# A nanobody against a gene transfer agent protein, substitution by substitution

The starting design was a nanobody (VHH) of 119 residues, and it had no well-defined position on its target, a gene transfer agent protein from Alphaproteobacteria. All structures and outcomes here are computational predictions, and no effect on binding has been measured experimentally.

Target sequence: MSVSRELQTAILNALVADAGVGALVGDRIYDGMPSNGQYPCITVGPTDSFNEDLACVDARTETVQLDVWSRDQGRMGPCKDICDAVKDALHLADITLTQHALIRIRTGGIRVFRDADGITAHGVVTVEADLEEING

Starting nanobody: EVQLVESGGGLVQPGRSLTLSCAASGFIGGINFMGWYRQAPGKQRELVAAIDNRKTYYADSVKGRFTISRDNAKNSIYLQMNSLRPEDTALYYCARLELLGLLKASLVWGQGTQVTVSS

The predicted pose of the binder on its target:
Amino acid sequence: MSVSRELQTAILNALVADAGVGALVGDRIYDGMPSNGQYPCITVGPTDSFNEDLACVDARTETVQLDVWSRDQGRMGPCKDICDAVKDALHLADITLTQHALIRIRTGGIRVFRDADGITAHGVVTVEADLEEING
Amino acid sequence: EVQLVESGGGLVQPGRSLTLSCAASGFIGGINFMGWYRQAPGKQRELVAAIDNRKTYYADSVKGRFTISRDNAKNSIYLQMNSLRPEDTALYYCARLELLGLLKASLVWGQGTQVTVSS
């Protein structure tokens, strides 16, 4: 399993384990929006690696996008609440990976928009993780 | 596989107290979200209280009356329900949130314990 995939899984575990996130979305945390996805929910988007071309460096930065979705007649407050719960969950998370040490994990930003349908709020939570490869 | 066993439900008069217990057995070692849900007749199941390693959550309808607690050594959670009201009548479920397979979150449920509050 790639480190990006492992980190994605670890982030999901942290969100699932958090009482604040669970109170708002329950188990509605998806790998991409399913055709019958229920609101409110969180979907896990693609990942990016920074500076992966520097193989001689034991450190890398991974970016994971989380998307938060809510429907309350276009109101954005519920979506903002979920985004804040996600930020808090990741701040408190104790994430362990198999071949990398997590140096830090941060939310790079939270943006909330009303979707084109006028009734769905969409939050984008950008997560950055600094990782160091464990020698061995 | 995780199994959840609830106990402590019953028939009580308004204003009285009950303590519900939920024990988790089988694997697992990780610390996960656990919570108490309830379902009254004709209503959707709702989260009443939840606990993780650091914090608790309570629905507005039970704040100040219900207290959730955890004993990690026994893999158990408890719900102290004080000042019970008829509207607290419901089937109470213990639940644990788990990531089953790749990137699929799912609640694992107990069988439920009935709480009935009536004169």

Residues are numbered sequentially along each chain, not by an antibody scheme. Each step altered the best design so far and was compared with it.

## 1. L100S

The first substitution replaced a leucine in CDR3 with serine. With the starting pose unsettled, L100 had no contacts that could be assigned.

The variant ranked better and was carried forward. S100 made no consistent contact with the target, so the contacts do not explain the gain. A small polar residue may simply have suited the loop better.

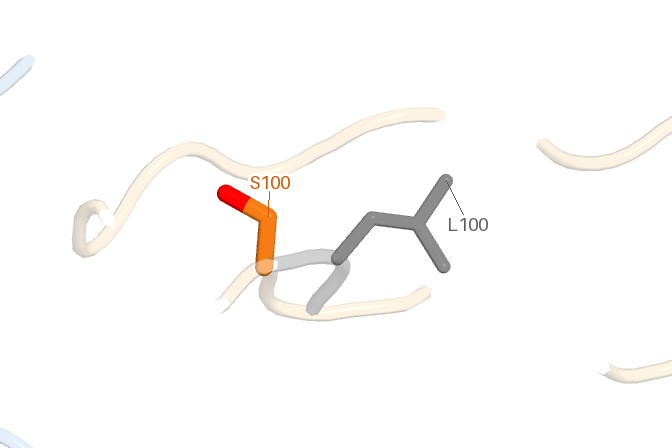
Close-up of L100S, with the old side chain gray and the new one orange; target residues are blue in these views, but none is near enough to appear here. The close-ups each come from a single predicted structure, whose polar contacts are dashed; the text follows the consensus of the predictions, so the two can differ.

## 2. I51V

I51, in CDR2, only grazed target A19, and valine shortened it by one carbon.

Predicted affinity fell sharply, and I51 stayed. The model could no longer place the nanobody reliably. So faint a contact hardly accounts for that; the isoleucine may instead have supported CDR2 from within the fold.

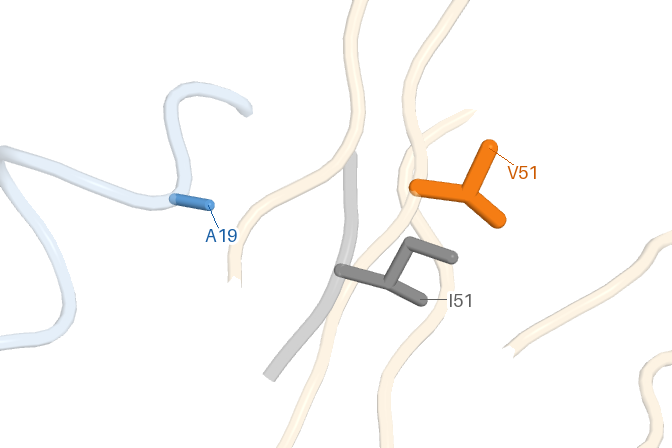
I51V beside target A19.

## 3. L99I

L99, in CDR3, lay against L12 and N13 on a target helix. Isoleucine kept its size but moved the branch next to the backbone.

This variant ranked far worse, had no defined pose and was dropped. Hydrophobicity alone was apparently not enough: branching at the β-carbon may have hindered the fit against the helix or changed the loop's shape.

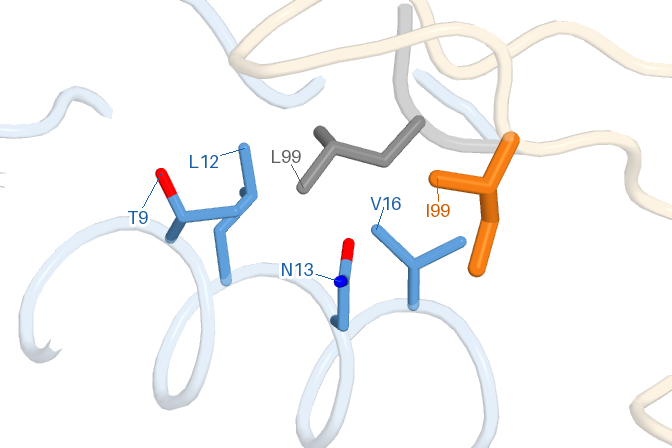
L99I with target T9, L12, N13 and V16.

## 4. N32L + F33H

Two CDR1 neighbors changed together. N32 had brushed target A17, while F33 rested on target A17, A19 and G22.

By the model, the variant was much less likely to bind, and neither substitution was kept. No clear pose remained. Alanine and glycine leave a shallow surface that suits a phenyl ring, and the more polar histidine may have covered it poorly, though L32 could also have been responsible.

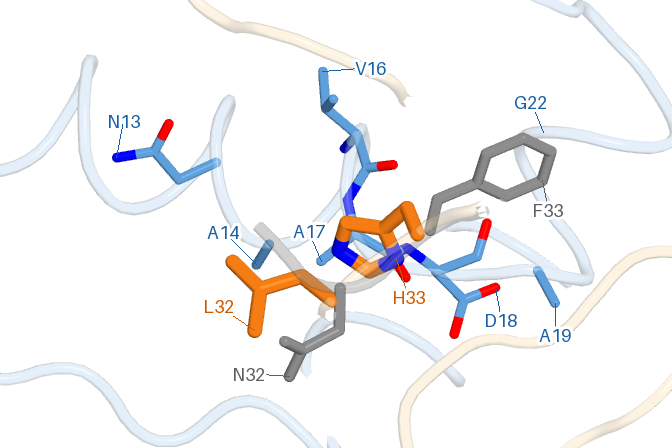
N32L + F33H laid onto the earlier design's pose, with target residues including V16, A17, A19 and G22.

## 5. Y57H + L97F + A105S

Y57, in CDR2, sat against target A23. In CDR3, L97 touched target V16 and D27, and A105 also met D27.

The combination ranked far worse and was set aside, its placement uncertain. A smaller ring at 57, a bulkier side chain at 97 and a hydroxyl at 105 could each have disturbed the packing, and their effects cannot be separated.

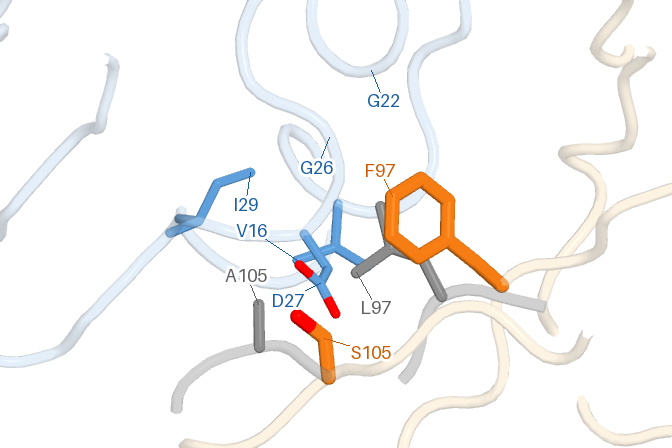
L97F + A105S with target V16, G22, G26, D27 and I29.

## 6. D52F + L102Y + A105K

D52, in CDR2, lay against target D18 and A19 and hydrogen-bonded to the A19 backbone, despite the like charge of D18. In CDR3, L102 had no lasting contact and A105 touched target D27.

Predicted affinity dropped steeply, so the best design so far stood. Removing a repulsion and putting lysine near an aspartate might look favorable, but the variant found no reliable pose. Phenylalanine could not supply the aspartate's hydrogen bond, and lysine may have been too long for its site.

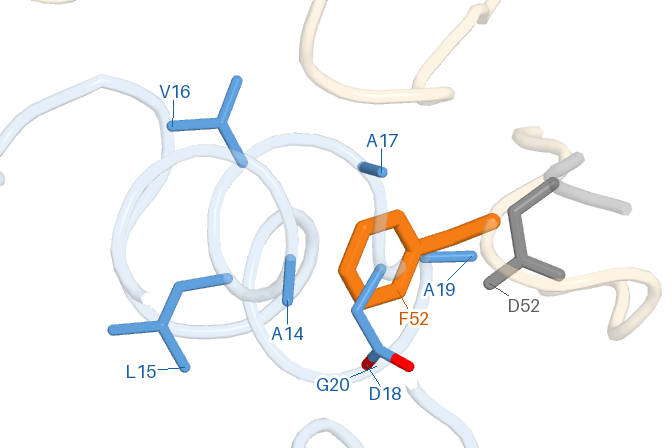
D52F laid onto the earlier design's pose, beside target residues A14 through G20.

## 7. A105V + L107A

Both of these CDR3 residues leaned on target D27, and L107 also hydrogen-bonded to it through its own backbone.

The pair ranked far better and became the best design so far. V105 reached target V16 and I29 as well as D27, while A107 kept the leucine's interactions. Valine's extra methyl groups plausibly filled a hydrophobic gap, although this step did not isolate them.

The other loops adjusted too. Binder F33 gained a backbone-to-backbone hydrogen bond with target V16, binder N32 settled against that valine, and binder R54 formed a salt bridge with target D18. Binder I31 lost its packing against target V16 and A17, as did F33 against A17.

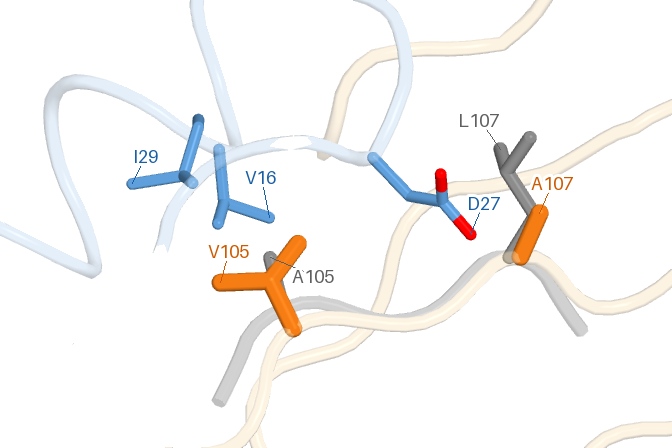
A105V + L107A with target V16, D27 and I29.

## 8. G30D + A107L

G30, in CDR1, had no regular partner on the target. A107, which held target D27, went back to leucine.

Predicted affinity was essentially unchanged, and the variant was not adopted. D30 found no partner either, L107 made the same interactions as alanine, and binder L97 gained contact with target V16. Side-chain size at 107 therefore seemed to matter little, as befits a backbone hydrogen bond, which pointed to V105 as the likelier source of the previous gain.

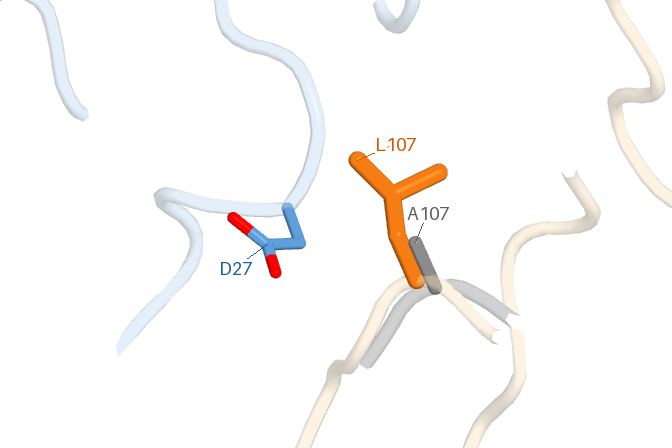
A107L beside target D27.

## 9. L99S

Serine replaced the CDR3 leucine that lay along target L12 and N13.

The design ranked worse, and L99 was retained. S99 still touched target L12 and now hydrogen-bonded to N13; binder V105 picked up target L12, while binder N32 lost its packing against target V16. The new hydrogen bond apparently did not repay the loss of leucine's nonpolar surface, perhaps because both partners could bond to water just as well.

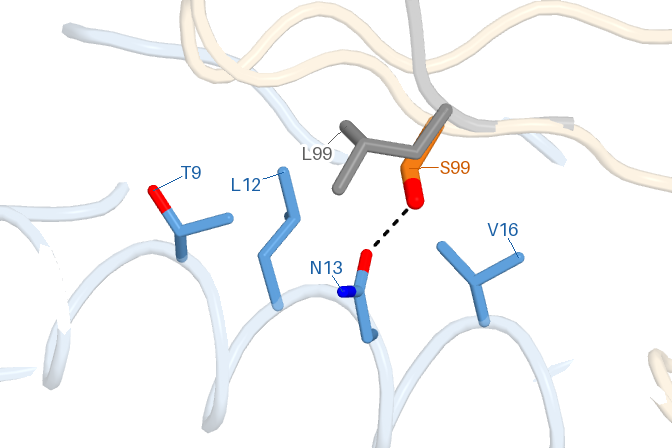
L99S with target T9, L12, N13 and V16.

## 10. S106V

S106, in CDR3, made only glancing contact with target D27.

With valine there, the model made binding much less likely and gave no dependable pose, so serine stayed. The direct contact explains little. A β-branched residue may have distorted the stretch of backbone that presented binder positions 105 and 107 to the target.

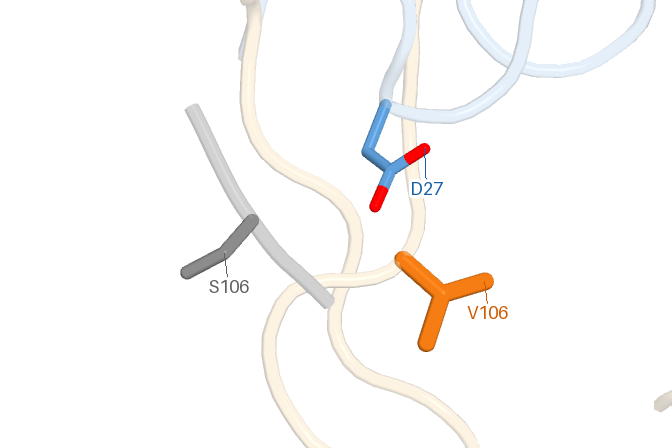
S106V laid onto the earlier design's pose, beside target D27.

## 11. G29S + G101P + A107L

G29, in CDR1, had no persistent contact. In CDR3, G101 skimmed target R5, and A107 lay against target D27 with its backbone hydrogen bond.

Predicted affinity rose, and all three substitutions were carried forward. Neither S29 nor P101 engaged the target steadily, and L107 preserved the D27 interactions. Binder L97 gained packing against target V16 while binder N32 lost it, and the salt bridge from binder R54 to target D18 disappeared.

These contacts offer no clear explanation. Replacing flexible glycines may have stiffened the loops and lowered the cost of ordering them, but no single substitution can take the credit.

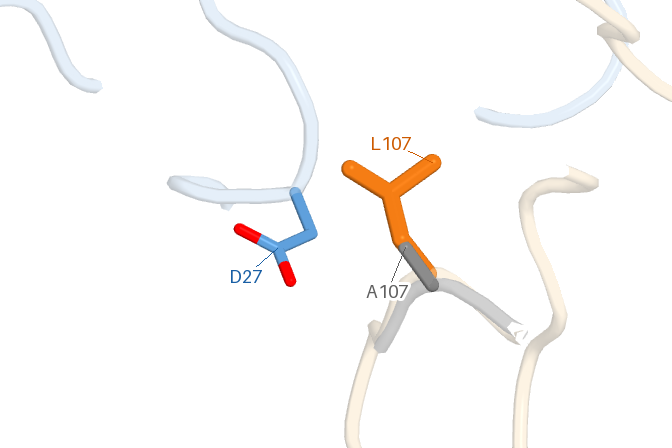
A107L next to target D27.

## 12. L99F + L103R

These CDR3 leucines shared one target helix, L99 touching its L12 and N13, and L103 its Q8, T9 and L12.

The variant ranked far worse and was discarded. The nanobody took a different pose: F99 lay against target A59, I103 and D130, while R103 formed a hydrogen bond with target T63 and a salt bridge with target E128. Added bulk and charge probably spoiled the fit along the helix, and the new contacts did not compensate.

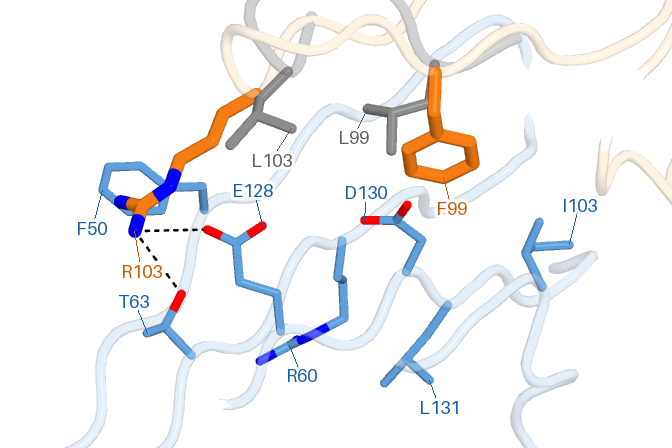
L99F + L103R, with the old binder laid onto the new pose, among target residues including T63, I103, E128 and D130.

## 13. L97K + L99I + K104R

Within CDR3, L97 covered target V16, G26 and D27, L99 met target L12 and N13, and K104 had no stable contact.

Predicted affinity fell a long way, the pose became indeterminate, and nothing was kept. L99I had already been damaging alone in an earlier background. Lysine at 97 may have added the cost of burying a charge beside target V16.

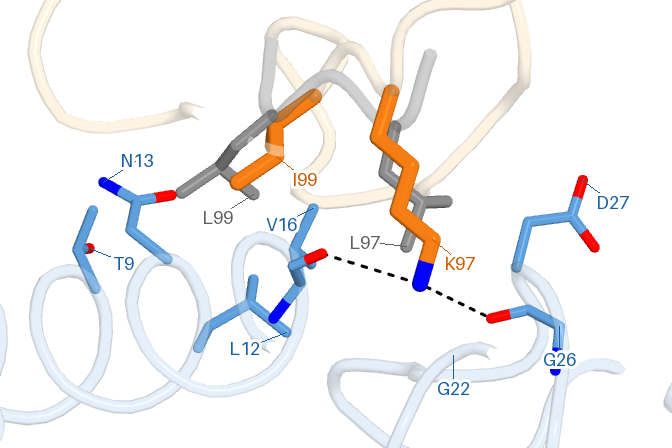
L97K + L99I with target residues including L12, N13, V16, G26 and D27.

## 14. N32D + L97H + S106K

N32, in CDR1, lightly touched target V16 and A17. In CDR3, L97 rested on target V16, G26 and D27, and S106 just reached D27.

This design was far less likely to bind, by the model, and was not taken further. It had no settled placement. Histidine may have been a poor replacement for leucine's nonpolar packing, though either new charge could have contributed.

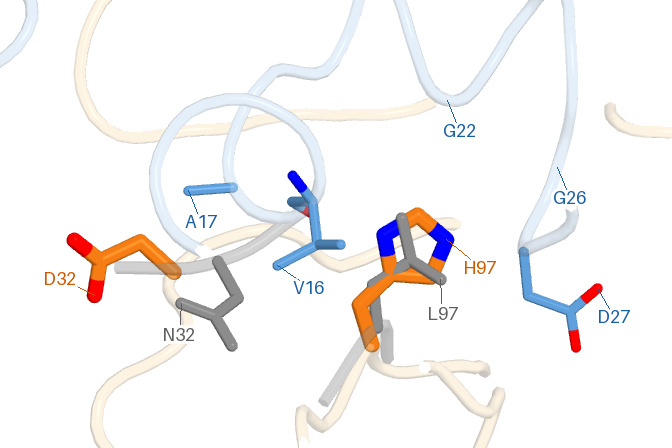
N32D + L97H with target V16, A17, G22, G26 and D27.

## 15. K55F + Y57T + L99S

In CDR2, K55 formed a salt bridge with target D18 and Y57 lay on target A23. L99, in CDR3, contacted target L12 and N13.

The result ranked far worse, leaving the best design so far unchanged. No trustworthy pose emerged. L99S alone had lowered predicted affinity but kept a pose in step 9, so losing the lysine's charge, the tyrosine's ring or both probably deepened the damage.

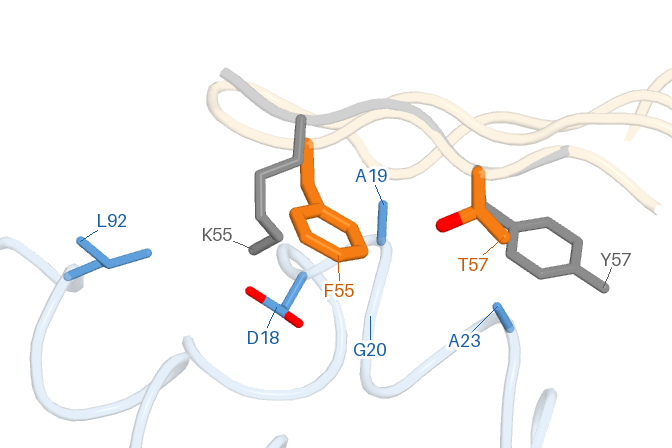
K55F + Y57T laid onto the earlier design's pose, with target D18, A19, G20, A23 and L92.

## The final design and what this target favors

The best design overall came from step 11: EVQLVESGGGLVQPGRSLTLSCAASGFISGINFMGWYRQAPGKQRELVAAIDNRKTYYADSVKGRFTISRDNAKNSIYLQMNSLRPEDTALYYCARLELSPLLKVSLVWGQGTQVTVSS

It differed from the start by G29S + L100S + G101P + A105V, position 107 having returned to leucine. It ranked far better than the start, and its interface was predicted with confidence.

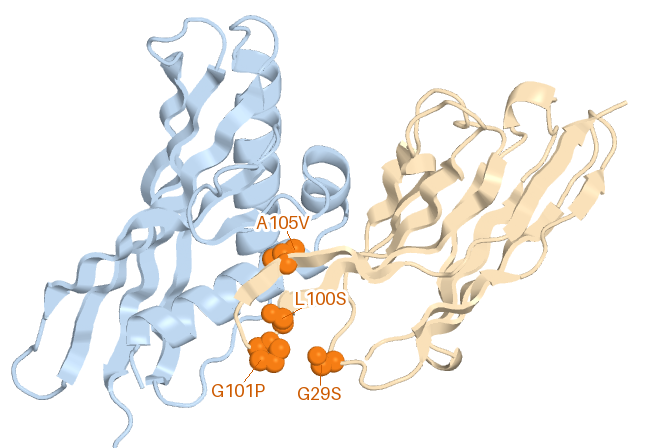
The whole final complex, with the target pale blue, the binder pale orange and the side chains that differ from the start as orange spheres.

The predictions favored an aliphatic CDR3 face along the target helix bearing Q8, T9, L12, N13 and V16, extending to target G26, D27 and I29. Binder leucines at 97, 99 and 103 and valine at 105 supplied it. Binder position 107 hydrogen-bonded to target D27 through its backbone and accepted alanine or leucine.

Beside that face, the favored design laid aromatic rings over small target residues: binder F33 on A19 and G22, with a backbone hydrogen bond to V16, and binder Y57, joined by framework L47, on A23. CDR2 added polar anchors, with D52 bonding to the backbone of target A19, R54 to that of target L92, and K55 pairing with target D18. None of these binder residues was varied alone, so their individual importance is less certain.

The predictions disfavored isoleucine or serine at binder position 99, valine at 51 or 106, and combinations that put charged or aromatic side chains on the aliphatic face. Away from the contacts, they favored serine at 100 and, as part of a combination, serine at 29 and proline at 101, which suggests that this target rewards loop shape as well as direct packing.